# Fitting a nanobody to a Flavobacteriaceae nucleotidyltransferase domain

A phenylalanine on a loop of the target sits among several side chains of a 116-residue nanobody. The target is a nucleotidyltransferase domain-containing protein from Flavobacteriaceae, and the sequence may be one domain of it. Every structure and binding outcome here is a computer prediction, with nothing measured in an assay.

Target sequence: MTNKTLNRIINYIKIVADPESIILFGSFAKGNNNLHSDIDLLLIMEDVYFKNILVNQISHFISELSLRSDVLIHSKKEIEIANKDSFSFLGSIIKEGKIIYTKLR

Starting nanobody: EVQLVESGGGLVQAGGSLRLFCAASGFTVSRYFIAWLRQAPGKRREWVALITPRGVPIYADSVKDRFTISRDNAKNTVSLQMNSLKPEDTAIYFCARGSRGNSLLWGQGTQVTVSS

Predicted starting complex, target first:
Amino acid sequence: MTNKTLNRIINYIKIVADPESIILFGSFAKGNNNLHSDIDLLLIMEDVYFKNILVNQISHFISELSLRSDVLIHSKKEIEIANKDSFSFLGSIIKEGKIIYTKLR
Amino acid sequence: EVQLVESGGGLVQAGGSLRLFCAASGFTVSRYFIAWLRQAPGKRREWVALITPRGVPIYADSVKDRFTISRDNAKNTVSLQMNSLKPEDTAIYFCARGSRGNSLLWGQGTQVTVSS
């Protein structure tokens, strides 16, 4: 996956979800460029609503770029709770994932 | 008190047009994701269109290029312009606002009936 392709995905997510931040996790976050081309993204939103619609729309956009994806959406409050437990799945994403977008203040 | 009230439904012939309105009270529509969903008899409620706080529209594939969601911040309303209506668009149409915890606040709905 190229930096151009990643920027297209980030820009699309900004348009449709307006997240507070986006975290890249899994094999792409660690620089592992394997053959199944999965991109794993965690979107952090102030409040989570229309989650299934947003996940489906973002996943569909990524699939049109010939990539497979896991798209997770969680609230800032859920992230704060998970940050206390790095052994949980969400906690590990926060600890080991790469922040690729944060909304400007 | 937070409320959503839909209006503008009715009976229309196939190929015709209708405009639905969603009037919001107790909150500012531009601060929320607002969606139109519909439910046909015997079917699950399905989403139709979504407008983001930034005013960006998103559409289900089945209505893309026929329906237009828009927002009037001065009137605190969201509308759905429905063109080229088909009998399969017959449903009760609801507007909905996102709420905390992945739940939705719903209006009462407005009936759209498209005759062949």
């Amino acid at each position: 996956m190229t930096n151009k392709t990643l920027n297209r995905i980030i820009n699309y997510i900004k348009i449709v979800a307006d997240p507070e931040s986006i975290i890249l996790f899994g094999s792409f976050a660690k620089g592992n460029n394997n053959l199944h081309s999965d991109i794993d993204l965690l979107l952090i939103m102030e409040d989570v609503y229309f989650k299934n619609i947003l996940v489906n729309q973002i996943s569909h956009f990524i699939s049109e770029l010939s990539l497979r994806s896991d798209v997770l959406i969680h609230s800032k409050k859920e992230i704060e709770i998970a940050n206390k437990d790095s052994f949980s799945f969400l906690g590990s994403i926060i600890k080991e994932g790469k922040i690729i977008y944060t909304k400007l203040r | 008190e937070v409320q959503l009230v839909e209006s503008g439904g009715g009976l229309v012939q196939a190929g015709g047009s209708l405009r639905l309105f969603c009037a919001a009270s107790g909150f500012t529509v531009s601060r929320y994701f607002i969606a139109w969903l519909r439910q046909a008899p015997g079917k699950r409620r399905e989403w139709v269109a979504l407008i983001t706080p930034r005013g960006v529209p998103i559409y289900a594939d089945s209505v893309k290029d026929r329906f237009t969601i828009s927002r009037d911040n001065a009137k605190n309303t969201v509308s759905l312009q429905m063109n080229s209506l088909k009998p399969e668009d017959t449903a009760i149409y609801f507007c909905a606002r996102g709420s905390r915890g992945n739940s939705l606040l719903w209006g009462q709905g407005t009936q759209v009936t498209v005759s062949s």

Numbering runs sequentially along each chain rather than following an antibody scheme. The loop phenylalanine is target Phe50, contacted by binder Phe33 and Ala35 of CDR1, Leu50 of CDR2 and Leu104 of CDR3. Other CDR2 residues lie along target Ile15, Val16, Asp18 and Gln57, while the binder's framework Trp47 rests on target Ile53.

Each mutant carries one substitution in the binder and is compared with the baseline, the best design so far. Only a mutant predicted to bind better replaces it.

## CDR1 and CDR3 around target Phe50

Q: Is the Phe33Leu mutant predicted to bind worse than the baseline?

A: Yes, it is worse. In CDR1, binder Phe33 packs against target Ala17, Met45, Phe50 and Leu54, a nonpolar patch. With leucine, the complex cannot be modelled confidently. The shorter, branched side chain probably cannot span that patch.

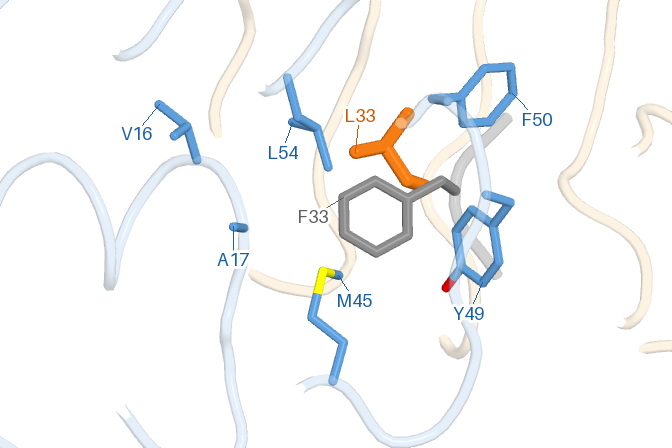
Phe33Leu near target Ala17, Met45, Phe50 and Leu54, with the old side chain in gray, the new in orange and the target's residues in blue. In every panel, a dashed line is a polar contact in that particular model; the text follows the consensus of the predictions, so the two can differ.

Q: Does Arg97Gln strengthen predicted binding?

A: No, it gets weaker. Binder Arg97, at the base of CDR3, only grazes target Phe50, yet the mutant has no reliable bound arrangement. So light a contact does not explain the loss. The arginine may support the loop's shape.

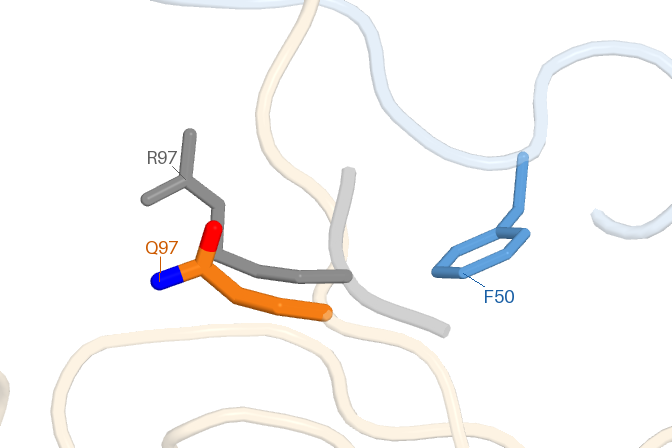
Arg97Gln beside target Phe50.

Q: Is Ser99Glu a predicted gain, loss or neutral change?

A: Neutral. This CDR3 position brushes target Tyr49 as either serine or glutamate. The added carboxylate seems to find neither a partner nor an obstacle.

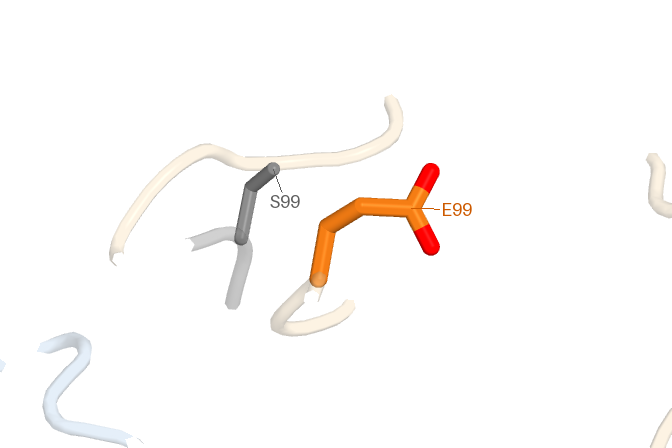
Ser99Glu, with no target residue close enough to be drawn.

Q: Is the Gly98Asp mutant expected to bind worse than the baseline?

A: Yes, it is worse. Binder Gly98 in CDR3 lightly touches target Tyr49 and Phe50, and with aspartate the placement of the nanobody becomes uncertain. A negative charge may be unwelcome beside these rings and target Asp47 on the same loop.

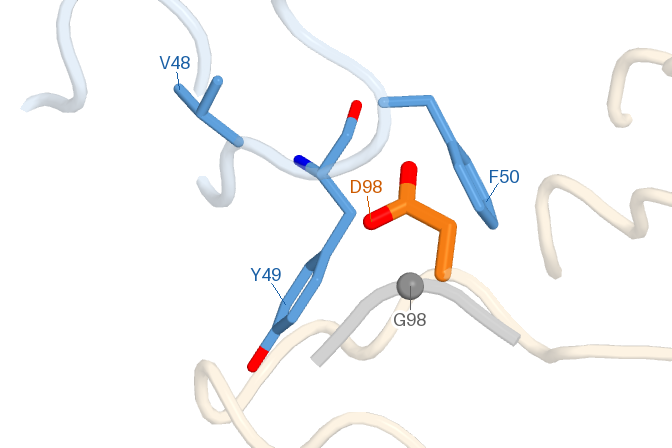
Gly98Asp near target Val48, Tyr49 and Phe50.

Q: Does Leu104Gly strengthen modelled binding?

A: No, it gets weaker. Binder Leu104 in CDR3 lies against target Phe50. Glycine removes that side chain, and no dependable model of the complex emerges. The likely cost is lost nonpolar cover for the ring, perhaps with a looser loop as well.

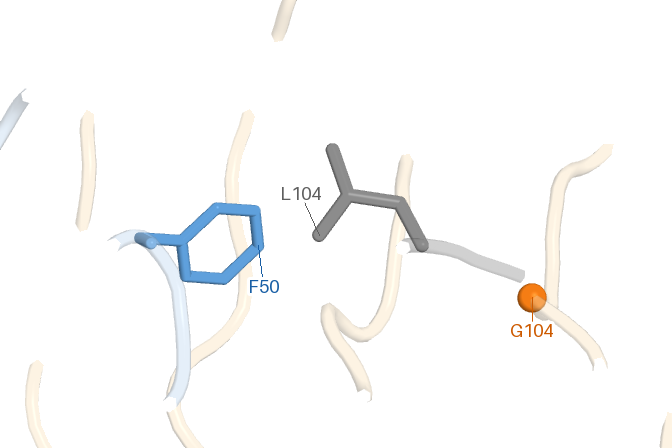
Leu104Gly beside target Phe50.

## CDR2 near target Asp18 and Gln57

Q: Should Pro53Arg be labelled a gain, a loss or neutral for predicted binding?

A: A large gain, and this mutant becomes the baseline. Binder Pro53 in CDR2 has no consistent contact with the target. Arginine lies along target Asp18, forms a salt bridge with it and hydrogen bonds to its backbone. That pairing apparently outweighs the like charge of target Lys103 close by. In CDR3, binder Gly101 also gains a backbone hydrogen bond to the backbone of target Val48.

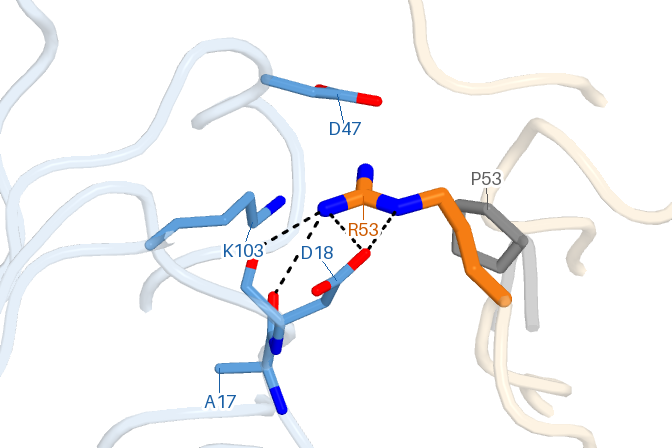
Pro53Arg near target Ala17, Asp18, Asp47 and Lys103.

Q: Is the Ile58Leu mutant computed to bind worse than the new baseline?

A: Yes, it is worse. Binder Ile58 in CDR2 sits against target Gln57, whereas leucine only skims target Val16, Leu54 and Gln57. The bond between binder Gly101 and target Val48 also disappears. The two side chains are isomers, so moving the branch point probably spoils the fit against the helix.

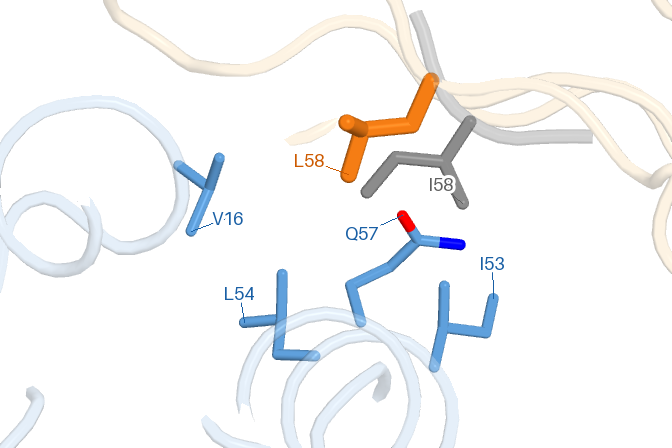
Ile58Leu near target Val16, Ile53, Leu54 and Gln57.

## The nonpolar patch and the CDR3 loop

Q: Does Phe33Tyr strengthen predicted binding?

A: No, it gets much weaker. Tyrosine keeps the contacts with target Phe50 and Leu54 and hydrogen bonds to the backbone of target Ala17, but it loses the packing that phenylalanine has on Ala17 and Met45. Accommodating the hydroxyl may shift the ring, at a cost that the new bond does not repay.

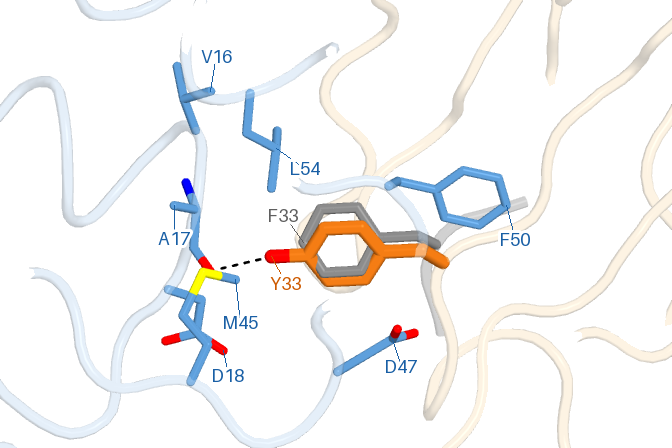
Phe33Tyr near target Ala17, Met45, Phe50 and Leu54.

Q: Does Leu104Arg count as a gain, a loss or neutral in the predictions?

A: A large loss. Binder Leu104 now rests on both Tyr49 and Phe50 of the target, and arginine leaves the binding mode unresolved. A long, charged side chain is probably a poor replacement for compact hydrocarbon against these rings.

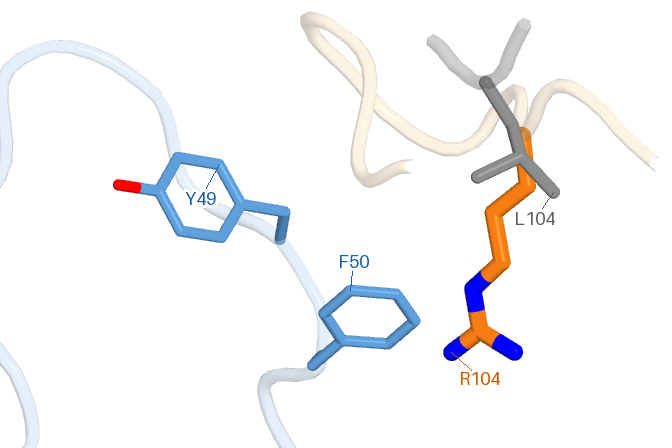
Leu104Arg beside target Tyr49 and Phe50.

Q: Is the Phe33Met mutant predicted to bind worse than the baseline?

A: No, it is about equivalent, so phenylalanine stays. Methionine keeps target Phe50 and Leu54 and exchanges Ala17 and Met45 for Asp47, while binder Gly101 loses its bond to target Val48. A ring is therefore not essential. Methionine's flexible, nonpolar chain may adapt to the patch in a way that leucine and tyrosine cannot.

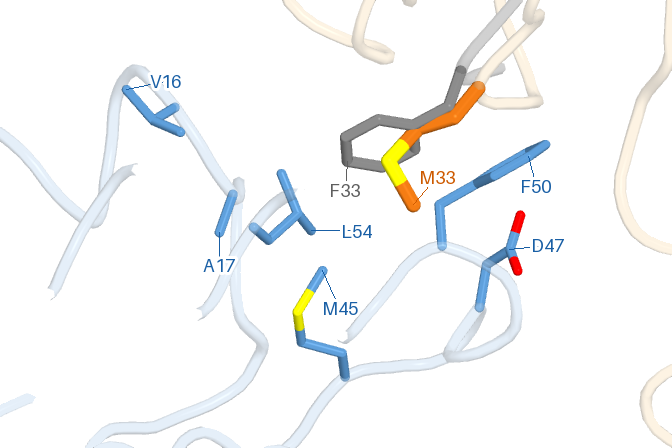
Phe33Met near target Ala17, Met45, Asp47, Phe50 and Leu54.

Q: Does Gly101Ala strengthen expected binding?

A: No, it stays about the same, and glycine is kept. Alanine at this CDR3 position gives up the backbone hydrogen bond to target Val48 and makes no lasting contact in its place. That bond evidently contributes little, which suggests that the gain from Pro53Arg arises mainly at the arginine itself.

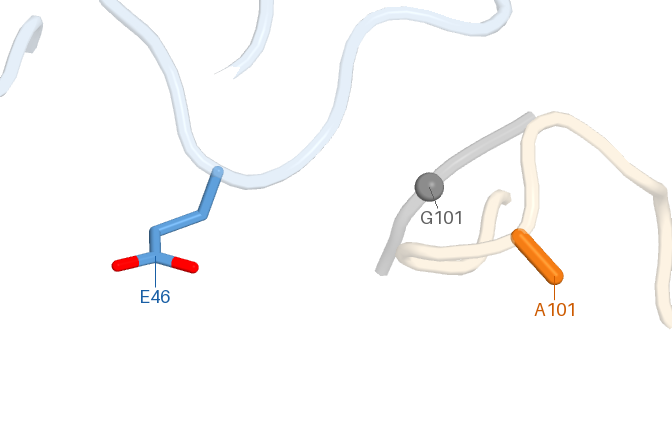
Gly101Ala near target Glu46.

Q: Is Leu104Ile a modelled gain, loss or neutral change?

A: A large loss. Leucine covers target Tyr49 and Phe50, but isoleucine scarcely reaches Phe50. The rest of the interface shifts too. Binder Phe33 picks up target Tyr49 and binder Ile58 picks up target Val16, while binder Arg54 loses its packing on target Ile15 and binder Gly101 loses its backbone bond. Taken with the glycine and arginine mutants, this suggests that the position needs leucine's shape as well as its hydrophobicity.

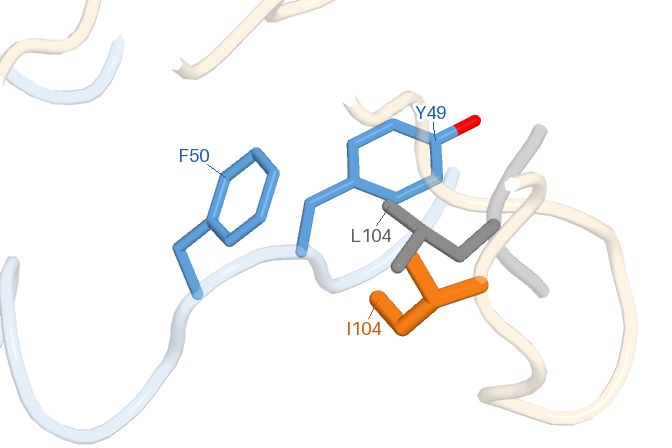
Leu104Ile beside target Tyr49 and Phe50.

## CDR2 between target Asp18 and Phe50

Q: Is the Arg53Trp mutant expected to bind worse than the baseline?

A: Yes, far worse. Binder Arg53 packs along target Asp18, pairs with its charge and bonds to its backbone. Tryptophan removes the like charge near target Lys103 but cannot form the salt bridge, and the complex is no longer predicted with confidence. Bulk alone seems no substitute for a flexible, positive side chain.

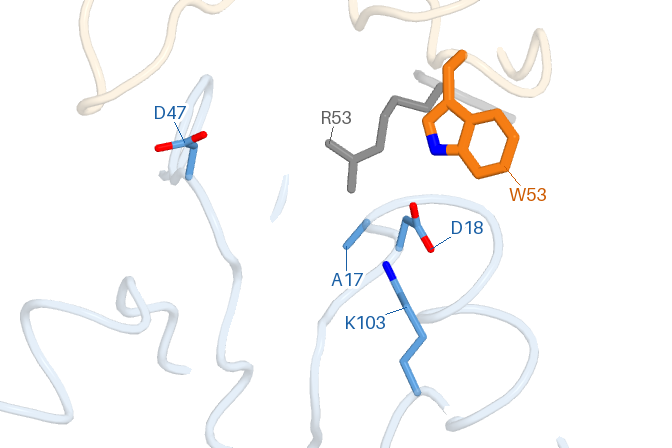
Arg53Trp near target Ala17, Asp18, Asp47 and Lys103.

Q: Does Leu50Ala strengthen computed binding?

A: No, it gets much weaker. Binder Leu50, at the start of CDR2, nestles against target Phe50 and Ile53. Alanine yields no trustworthy pose, probably because its methyl group leaves a gap beside those nonpolar side chains.

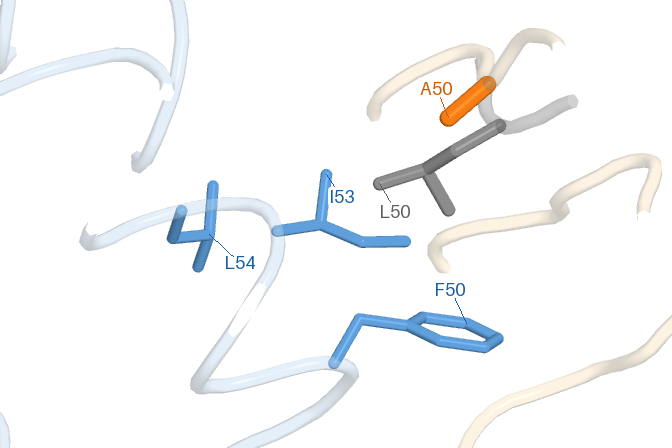
Leu50Ala near target Phe50, Ile53 and Leu54.

Q: Should Leu50Lys be called a predicted gain, a loss or neutral?

A: A large loss, again without a well-defined complex. Lysine is long enough to reach target Phe50 and Ile53, but it would bring a charge into leucine's nonpolar surroundings. With the alanine result, this suggests that the position needs both volume and hydrophobicity.

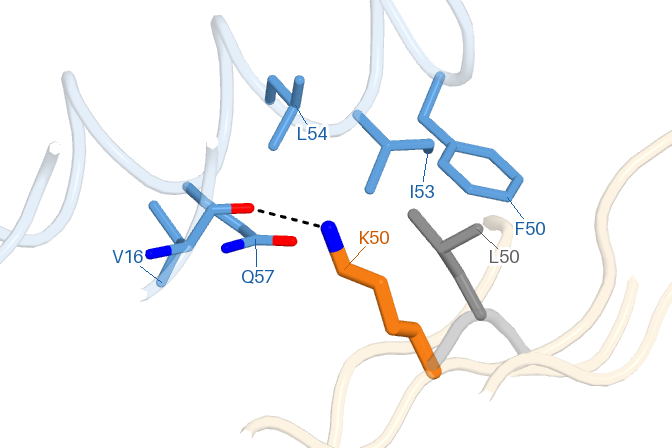
Leu50Lys near target Val16, Phe50, Ile53, Leu54 and Gln57.

## The target's Asp47 loop and Ile15 helix

Q: Is the Gly98Ser mutant predicted to bind worse than the baseline?

A: No, it is better and becomes the baseline. Binder Gly98 makes only glancing contact with target Asp47 and Phe50. Serine packs against both and hydrogen bonds to Asp47. That aspartate also gains a salt bridge from binder Arg53 and a hydrogen bond from the backbone of binder Arg100. A small, neutral donor appears to suit this acidic neighbour, which could repel the aspartate tried earlier.

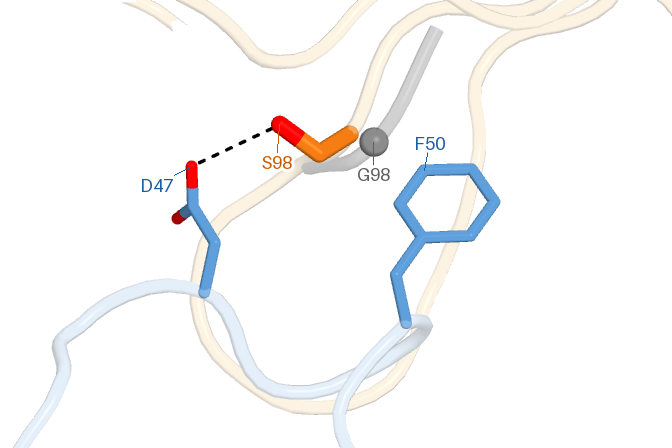
Gly98Ser beside target Asp47 and Phe50.

Q: Does Val56Phe strengthen modelled binding?

A: Yes, it strengthens binding, and the mutant becomes the baseline. Binder Val56 in CDR2 hardly reaches target Ile15, whereas phenylalanine spreads across target Tyr12, Ile15, Val16 and Gln57. Binder Arg53 gives up its salt bridge to target Asp47 and a hydrogen bond to the backbone of target Ala17, and binder Ser98 no longer packs on Asp47. The broader cover of the helical surface seems to more than compensate.

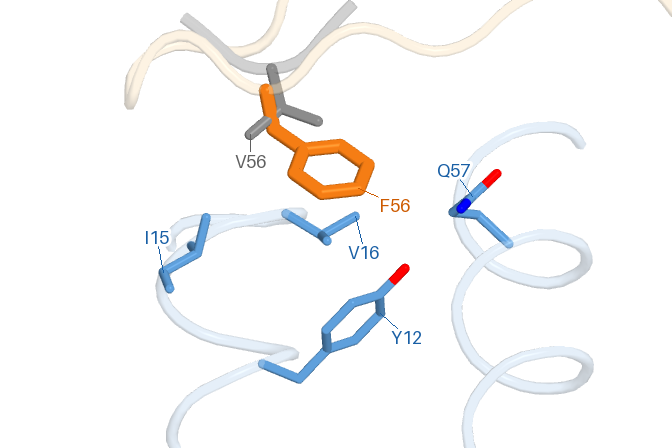
Val56Phe near target Tyr12, Ile15, Val16 and Gln57.

Q: Is Arg54His a gain, a loss or neutral for expected binding?

A: Neutral, so arginine stays. Binder Arg54 in CDR2 leans on target Ile15 and forms a salt bridge with target Asp18. Histidine packs against both without the bridge. This charge pair may be dispensable because binder Arg53 already engages Asp18, or because the new packing makes up for it.

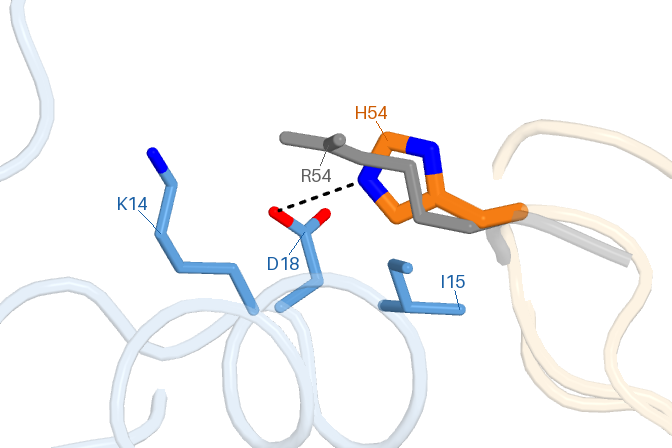
Arg54His near target Lys14, Ile15 and Asp18.

## What this target wants from a binder

The best design carries Pro53Arg, Gly98Ser and Val56Phe. It is predicted to bind far better than the starting nanobody, with a confidently modelled interface.

Final nanobody: EVQLVESGGGLVQAGGSLRLFCAASGFTVSRYFIAWLRQAPGKRREWVALITRRGFPIYADSVKDRFTISRDNAKNTVSLQMNSLKPEDTAIYFCARSSRGNSLLWGQGTQVTVSS

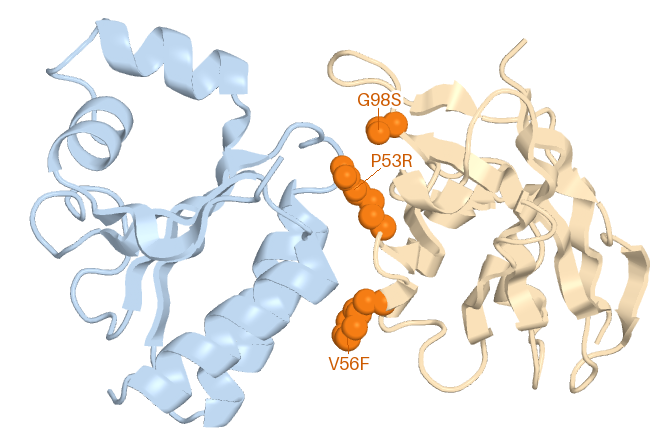
The whole final complex, with the target in pale blue, the binder in pale orange and the side chains that differ from the start as orange spheres.

The predictions favor a closely fitted nonpolar enclosure for target Phe50, built from binder Leu50, Leu104 and Phe33, with methionine an acceptable alternative at 33. Beside it, they favor binder Ile58 against target Ile53 and Gln57, and a broad ring at binder position 56 over target Tyr12, Ile15, Val16 and Gln57. Binder Ala35, Trp47 and Thr52 also contact the target but remain untested.

At the target's aspartates, the predictions favor arginine at binder position 53 to pair with Asp18, and a small hydrogen bond donor, serine, at 98 to meet Asp47. Binder Arg97 is worth keeping, although its contacts do not show why. Binder positions 54, 99 and 101 each tolerate the one substitution tried.

The predictions argue against shrinking or charging binder Leu50 and Leu104, and against aspartate at 98 or tryptophan at 53. Even conservative substitutions can be costly: leucine or tyrosine at 33, leucine at 58 and isoleucine at 104 are all predicted to weaken binding.